Side-chain changes in a minibinder against a DUF2845 domain-containing protein

The target was a DUF2845 domain-containing protein from Xanthomonadales.

Target sequence: MWILLLAAGSVQAQSALVGKKLISRGDSIERVREAGGKPDRLDRIEGDAGSPPMEIWTYQGKERTTTLWVINDRVVQVKDQASGKP

Starting binder sequence: DIDIVDLTIELVKSIKKFFKKEVKKRGLDNYNDPRIQKVKSEIMSLVFLALAEMAQGPISKKKFKKMKKELENEVDRKLDELEKQ

The predicted pose of the binder on its target:
């Protein structure tokens, strides 16, 4: 229980833009699709008996890239970063 | 610059592989034992916390390697404790 609170304490960057909407931890993938449609990249890490599967959704904008980590059809982490550009 | 998606995949796969290797190395006969699976679940929760840390700040190969080593040490510690029971 307290470990989850430590993760919550590290939630200062808890939203990222998808399309023109902010997506936050806890949002459903349905809301994500409504905001930005099909992700530019989707990667899946298969689950097993001790680990649920994880998906990683990437929305690549011209200036910003949003990465969403998804477990059980919910966003569990977000990252917003500048797009790599020469 | 460092691809966070590739690092995520590498961390999860590497720690799962390391855990299976350590379980086998220690002669733990039944991988499906609920106590072994509970340790695995605890380790994967720590992997998630490490991923959350990587998402919140600048990402470096040095920090990634340190987190990976710390997770490997935690696997060993928890399996050592399991073996004492």
């Amino acid at each position: 229980m307290w470990i989850l609170l430590l993760a919550a304490g590290s939630v200062q960057a808890q939203s990222a833009l998808v399309g023109k909407k902010l997506i936050s931890r806890g949002d459903s993938i349905e809301r994500v699709r409504e905001a930005g449609g099909k992700p530019d990249r989707l990667d899946r890490i298969e689950g097993d008996a001790g680990s649920p599967p994880m998906e990683i959704w990437t929305y690549q904008g011209k200036e910003r890239t949003t990465t969403l980590w998804v477990i059980n059809d919910r966003v569990v982490q977000v990252k917003d970063q500048a797009s790599g550009k020469p | 610059d460092i691809d966070i998606v590739d690092l995520t995949i590498e961390l999860v796969k590497s720690i799962k592989k390391f855990f299976k290797k350590e379980v086998k190395k220690r002669g733990l006969d039944n991988y499906n034992d609920p106590r072994i699976q509970k340790v695995k679940s605890e380790i994967m929760s720590l992997v998630f916390l490490a991923l959350a840390e990587m998402a919140q700040g600048p990402i470096s190969k040095k920090k990634f390697k340190k987190m990976k080593k710390e997770l490997e040490n935690e696997v060993d510690r928890k399996l050592d404790e399991l073996e004492k029971q």

All structures and effects on binding described here were computed, not measured.

Round 1. Val12Ile + Ala55Glu changed binder helices 1 and 2. Val12 had packed on target Ile45, and Ala55 on target Trp69 and Gln77, with a backbone hydrogen bond to target Lys79. The pair rendered the binder less potent in the prediction and was dropped. The pose shifted, Ile12 moved to target Met54, and Glu55 only grazed target Lys79. A carboxylate may have been poorly suited to the surface beside the tryptophan.

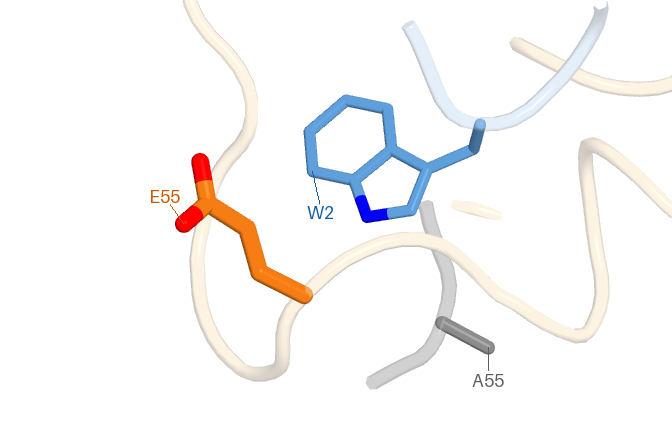
Ala55Glu near target Trp2, with the old binder laid onto the new pose (old side chain gray, new orange, target residues blue). Each close-up shows one of several predicted models, with close polar atoms joined by dashes; only those that persist from model to model count as bonds in the text.

Round 2. Leu49Tyr + Ala52Tyr altered helix 2, where Leu49 had rested on target Ala7 and Ala52 had brushed target Gln77. The predicted binding verdict was unfavorable, and the incumbent stayed. Tyr49 reached target Ile3 and Leu6, and Tyr52 packed on target Gln77, but binder Ala55 lost target Trp69. The added bulk may have propped the helix away from that ring.

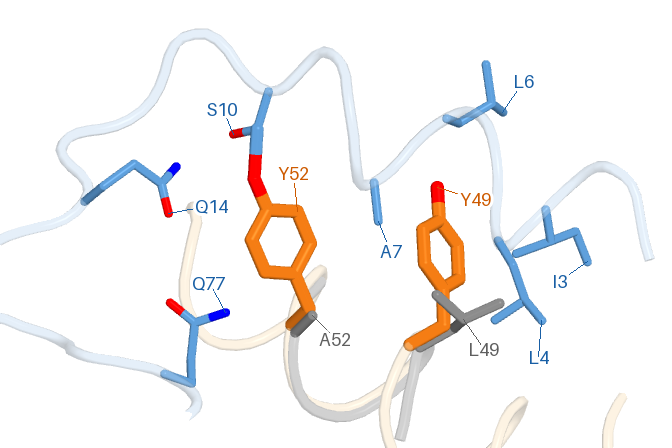
Leu49Tyr + Ala52Tyr, with target Ile3, Leu6, Ala7 and Gln77.

Round 3. Val12Ser + Leu49Glu replaced side chains that had lain against target Ile45 and Ala7, respectively. Relative to the incumbent, the pair sharply lowered predicted affinity and was discarded. No reliable pose emerged, so any explanation is tentative, but both changes put polar groups at formerly nonpolar contacts.

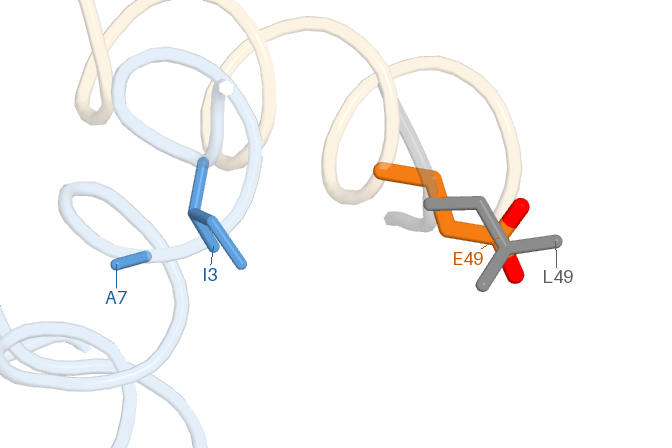
Leu49Glu, with target Ile3 and Ala7.

Round 4. Lys13Leu + Leu49Ala changed a helix 1 lysine with no steady target contact and the leucine on target Ala7. The pair rendered the binder more potent in the prediction and became the incumbent. Leu13 packed on target Ile45, Ala49 had no persistent partner, and binder Glu74 picked up target Trp2. Fuller hydrophobic cover of Ile45 plausibly helped, although neither change was tested alone.

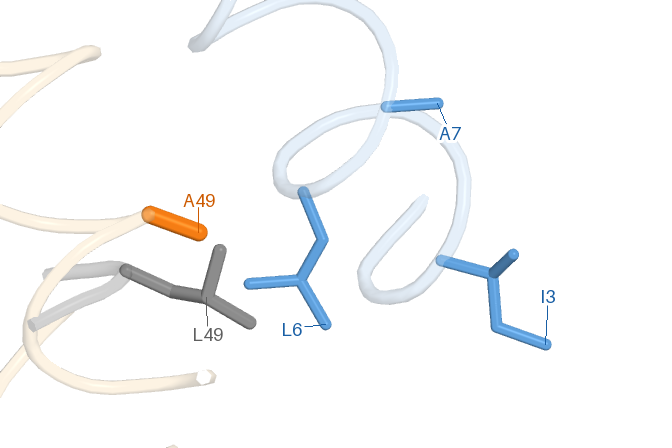
Leu49Ala, with target Ile3, Leu6 and Ala7.

Round 5. Ile4Asn + Leu46Phe altered helices 1 and 2, where Ile4 had packed on target Trp69 and Leu46 on target Trp2. The computed verdict on binding was strongly unfavorable, and the pair was dropped. Asn4 still met Trp69 and hydrogen-bonded to target Lys79, whereas Phe46 made no steady contact. The new bond probably could not repay the loss of nonpolar packing.

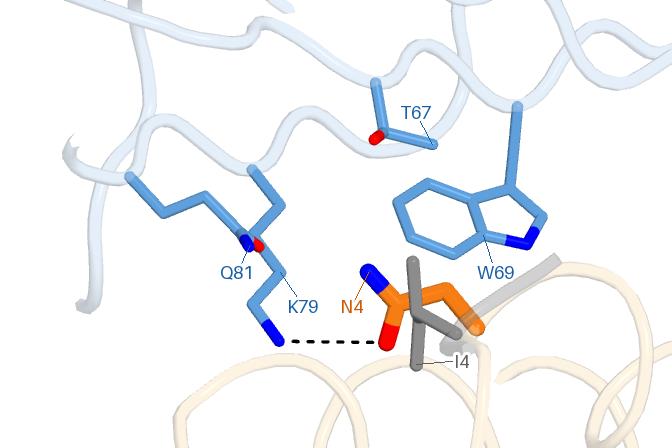
Ile4Asn, with target Thr67, Trp69, Lys79 and Gln81.

Round 6. Ile9Asn + Glu74Asn changed helices 1 and 3. Ile9 had lain across target Asp43 and Ile45, and Glu74 against target Trp2. With the incumbent as the baseline, predicted affinity fell steeply, and neither change was kept. Asn9 retained only Ile45, and Asn74 lost its partner. An amide was probably a poor cover for the hydrophobic Ile45.

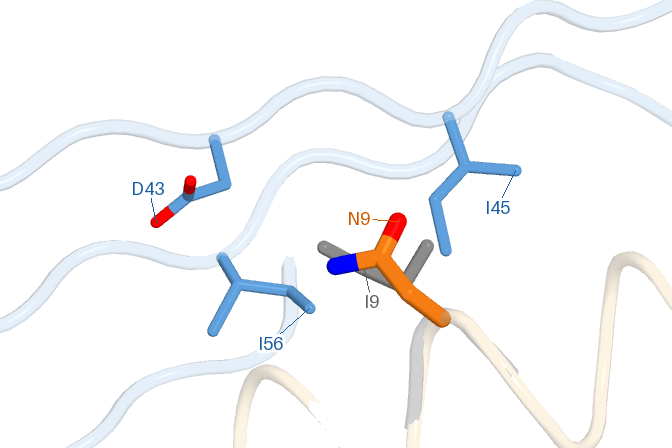
Ile9Asn, with target Asp43, Ile45 and Ile56.

Round 7. Leu51Gln + Glu53Asp altered helix 2, where Leu51 had packed on target Met54 and Glu53 had lacked a steady partner. The pair left the modelled binder less potent and was set aside. Gln51 met target Trp69 instead, Asp53 remained unengaged, and binder Met54 and Gly57 lost backbone hydrogen bonds to target Lys79. Giving up the leucine's packing may have loosened this end of the helix.

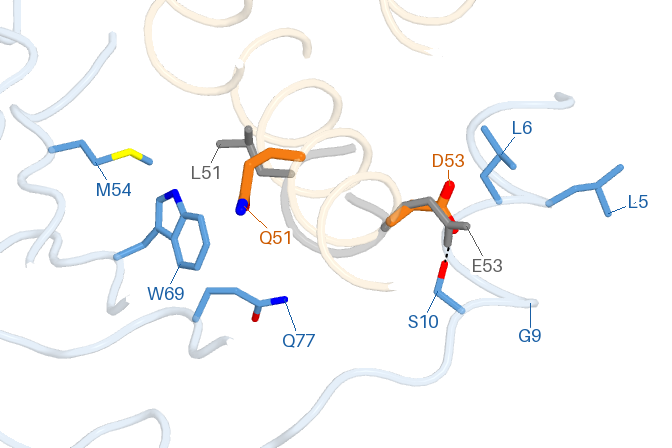
Leu51Gln + Glu53Asp, with target Met54, Trp69 and Gln77.

Round 8. Gln37Val changed a helix 2 residue that had only skimmed target loop residues Ala49 and Gly50. The predicted binding verdict was favorable, and this design became the incumbent. Val37 packed on target Ala49, and binder Ile4 gained target Thr67 and Lys79, although binder Glu74 left target Trp2. A compact nonpolar side chain likely matched the alanine's methyl group better than a flexible amide did.

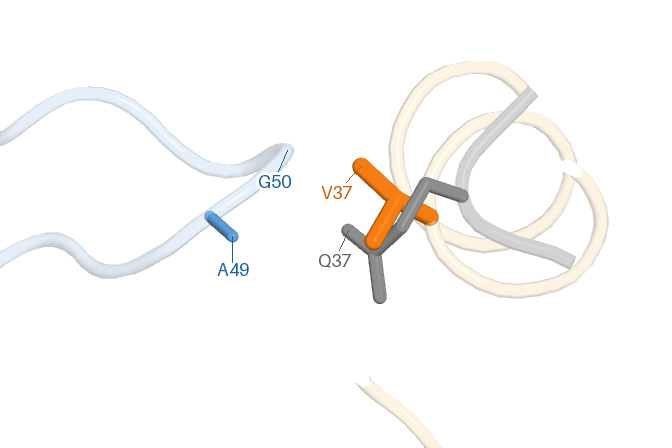
Gln37Val, with target Ala49 and Gly50.

Round 9. Lys66Ser replaced a helix 3 residue without steady target contact. Predicted affinity remained near the incumbent's, and the change was not adopted. The serine was equally unengaged, suggesting that this position contributed little to the interface.

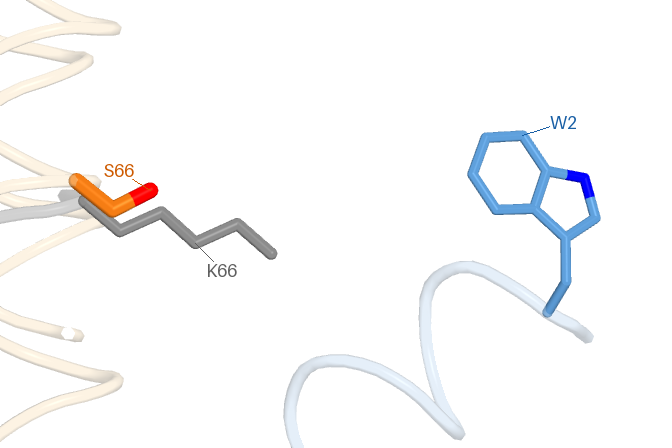
Lys66Ser, with target Trp2.

Round 10. Val12Tyr changed the valine on target Ile45. It rendered the binder less potent in the prediction, so valine was retained. Tyr12 touched both Ile45 and target Met54, but binder Met44 lost target Ser51, and binder Met54 lost its backbone bond to target Lys79. The large ring seemed to win its extra contact by disturbing the fit of helix 2.

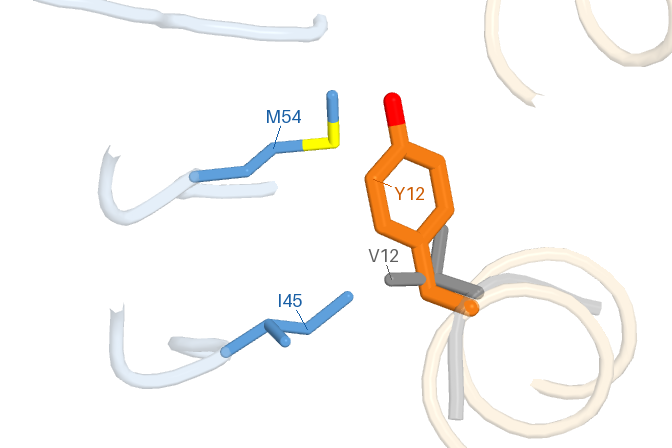
Val12Tyr, with target Ile45 and Met54.

Round 11. Ala49Met + Ala55Asp altered helix 2. Ala49 had grazed target Leu6 and Ala7, while Ala55 had packed on target Trp69 and Gln77 and bonded through its backbone to target Lys79. The computed binding verdict was strongly unfavorable, and the incumbent stayed. In a shifted pose, Met49 scarcely reached target Leu4, and Asp55 kept only the backbone bond. As in round 1, an acid at position 55 may have been unable to replace nonpolar packing, despite the nearby lysine.

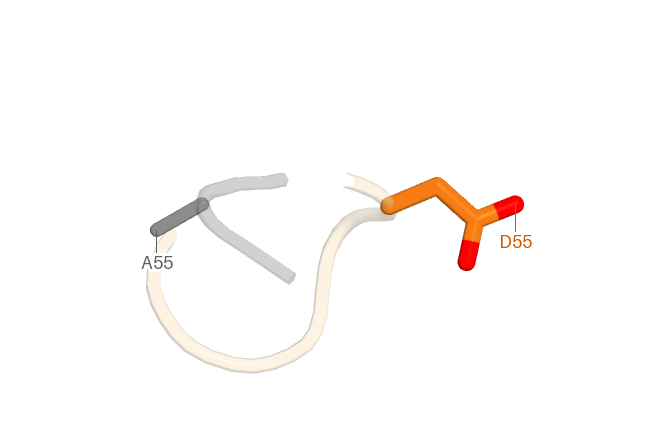
Ala55Asp, with the old binder laid onto the new pose and no target residue close enough to be drawn.

Round 12. Thr8Leu + Lys40Asp changed helices 1 and 2. Thr8 had packed on target Ile56 and hydrogen-bonded to target Trp69; Lys40 had formed a salt bridge with target Asp48 and bonded to the target Ala49 backbone. Against the incumbent, predicted affinity dropped sharply, and the pair was discarded. Leu8 packed on Ile56 and Trp69 without the hydrogen bond, binder Ile4 lost Trp69, and Asp40 sat near the like-charged Asp48. Crowding at the tryptophan, charge repulsion or both could have been responsible.

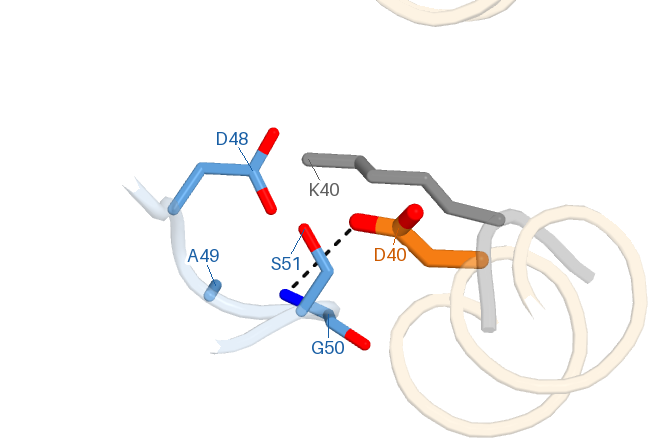
Lys40Asp, with target Asp48, Ala49, Gly50 and Ser51.

Round 13. Ser41Asp + Phe48Ala altered helix 2, where Ser41 had brushed target Gly50 and Phe48 had packed on target Met54 and Val76. The pair made the modelled binder less potent and was dropped. Asp41 still only brushed Gly50, whereas Ala48 had no steady contact. Removing the ring from a hydrophobic patch was the likelier cause.

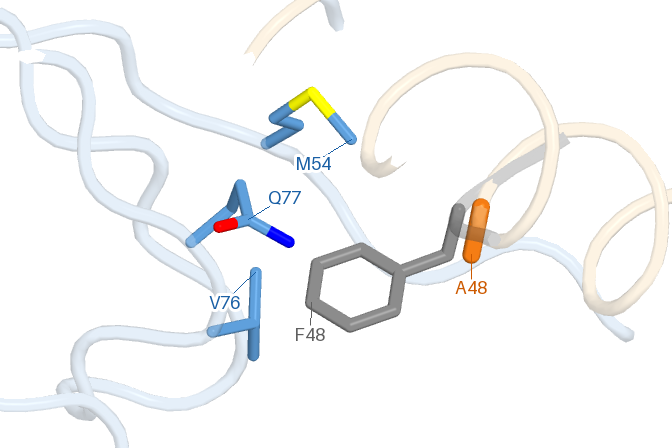
Phe48Ala, with target Met54, Val76 and Gln77.

Round 14. Lys40Glu changed the lysine that had engaged target Asp48 and the target Ala49 backbone. The predicted binding verdict was neutral, and the incumbent stayed. Glu40 packed on target Gly50 and lay close to Asp48. The salt bridge therefore appeared dispensable, which cast suspicion on Leu8 in round 12, although the shorter Asp40 might have behaved differently.

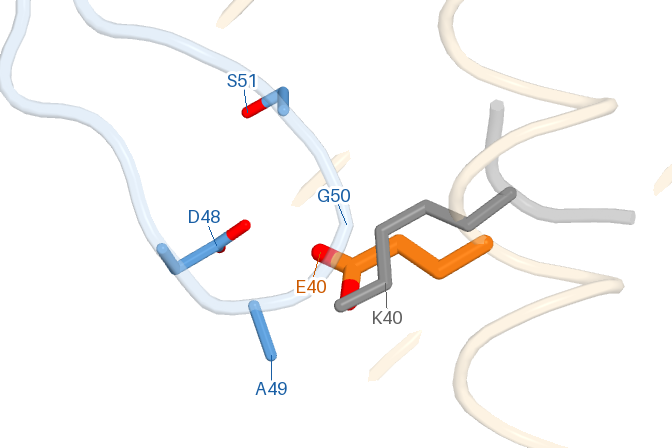
Lys40Glu, with target Asp48, Ala49, Gly50 and Ser51.

Round 15. Thr8Ser + Ala55Val changed residues flanking target Trp69. Thr8 had hydrogen-bonded to it and packed on target Ile56; Ala55 had packed on it and on target Gln77. With the incumbent as the baseline, the pair raised predicted affinity and was carried forward. Ser8 kept the hydrogen bond and packed on Trp69, while Val55 added packing on target Lys79 and preserved the backbone bond to it. A small hydroxyl and a slightly larger nonpolar group probably fitted more snugly around the ring, though their contributions were not separated.

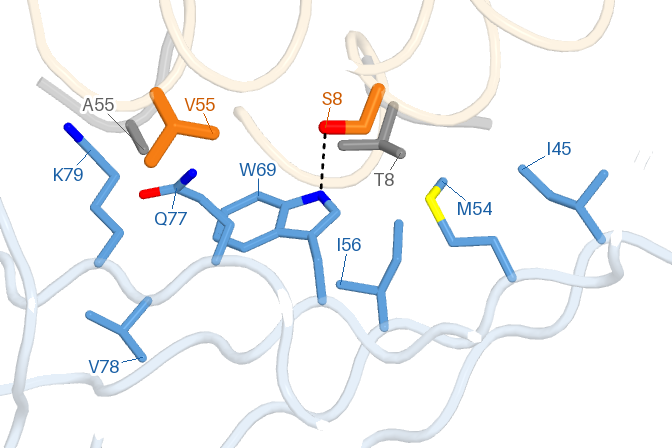
Thr8Ser + Ala55Val, with target Ile56, Trp69, Gln77 and Lys79.

Round 16. Phe48Tyr + Gln56Asn altered helix 2, where Phe48 had covered target Pro52, Met54 and Ile71, and Gln56 had grazed target Gln77. The pair rendered the binder neither more nor less potent in the prediction and was not kept. Tyr48 held Met54 and Ile71, suggesting that either ring could serve. Asn56 touched target Gln12 and hydrogen-bonded to Gln77, which binder Val55 no longer contacted.

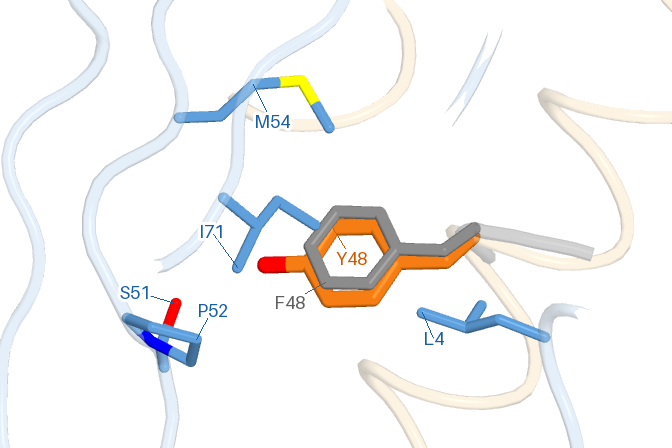
Phe48Tyr, with target Pro52, Met54 and Ile71.

Round 17. Val5Thr + Val37Gln replaced the helix 1 valine on target Arg41 and Ile56 and the helix 2 valine on target Ala49. The computed binding verdict was strongly unfavorable, and both valines were retained. Thr5 added target Asp43 and Gln37 bonded to the target Gly50 backbone, but binder Lys40 lost its bond to target Ala49, and binder Val55 its packing on target Lys79. Undoing round 8 probably accounted for part of the decline, and a hydroxyl against Ile56 may have added to it.

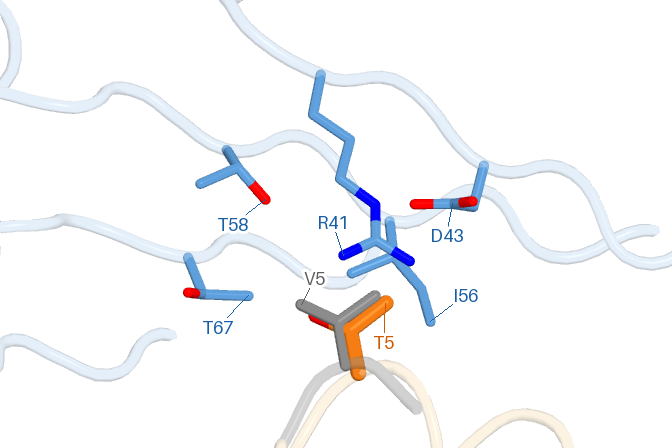
Val5Thr, with target Arg41, Asp43 and Ile56.

Round 18. Ile2Val + Tyr31Ile changed binder loop residues that had no steady target contact. Predicted affinity stayed about level with the incumbent's, and the pair was not adopted. Neither new residue engaged the target. Binder Lys16 and Lys40 lost hydrogen bonds to target Ser51 and Ala49, respectively, at no apparent cost.

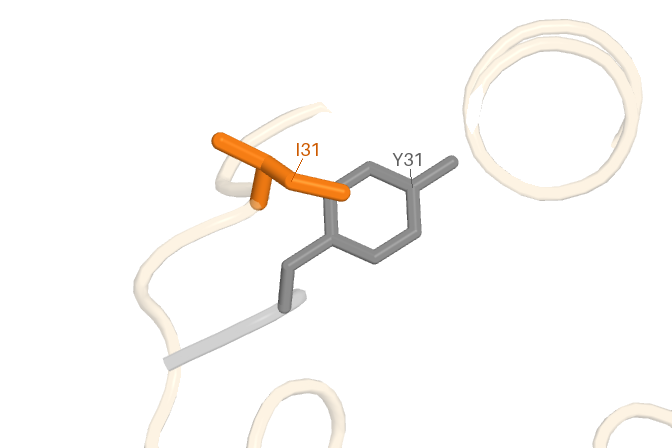
Tyr31Ile, with no target residue close enough to be drawn.

The best design was that of round 15, carrying Thr8Ser + Lys13Leu + Gln37Val + Leu49Ala + Ala55Val. Its interface was modelled with confidence, and it was predicted to bind far better than the starting design.

Final binder sequence: DIDIVDLSIELVLSIKKFFKKEVKKRGLDNYNDPRIVKVKSEIMSLVFAALAEMVQGPISKKKFKKMKKELENEVDRKLDELEKQ

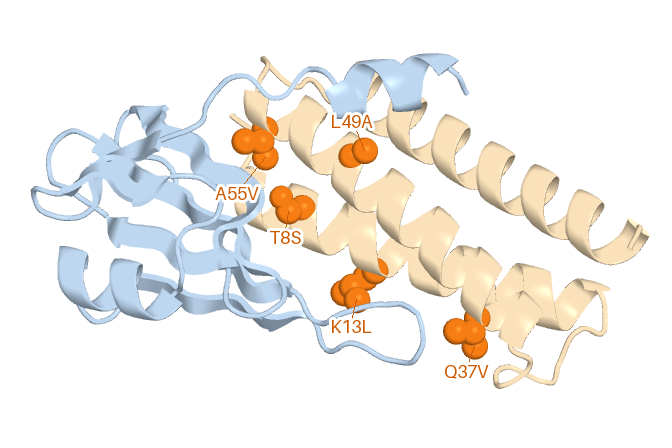
The final complex, with the target pale blue, the binder pale orange and side chains that differ from the start as orange spheres.

The predictions favored close nonpolar packing by binder helices 1 and 2 on the target's strands, though most evidence came from paired changes. Target Trp69 was best served by binder Ile4, Val55 and a small hydrogen-bonding residue, Ser8. Target Ile45 favored aliphatic cover from binder Ile9, Val12 and Leu13, and target Ile56 from binder Val5. Target Met54 suited binder Leu51 and an aromatic ring at binder position 48, while target Ala49 preferred valine at binder position 37. Binder position 49 needed no more than alanine.

Among charged contacts, binder Asp3 and Asp6 paired with target Arg41 but were never varied, and the bridge from binder Lys40 to target Asp48 appeared optional. The predictions argued against acids at binder position 55, bulky residues at positions 8 and 12, and polar replacements for the packing side chains, even when these offered a new hydrogen bond.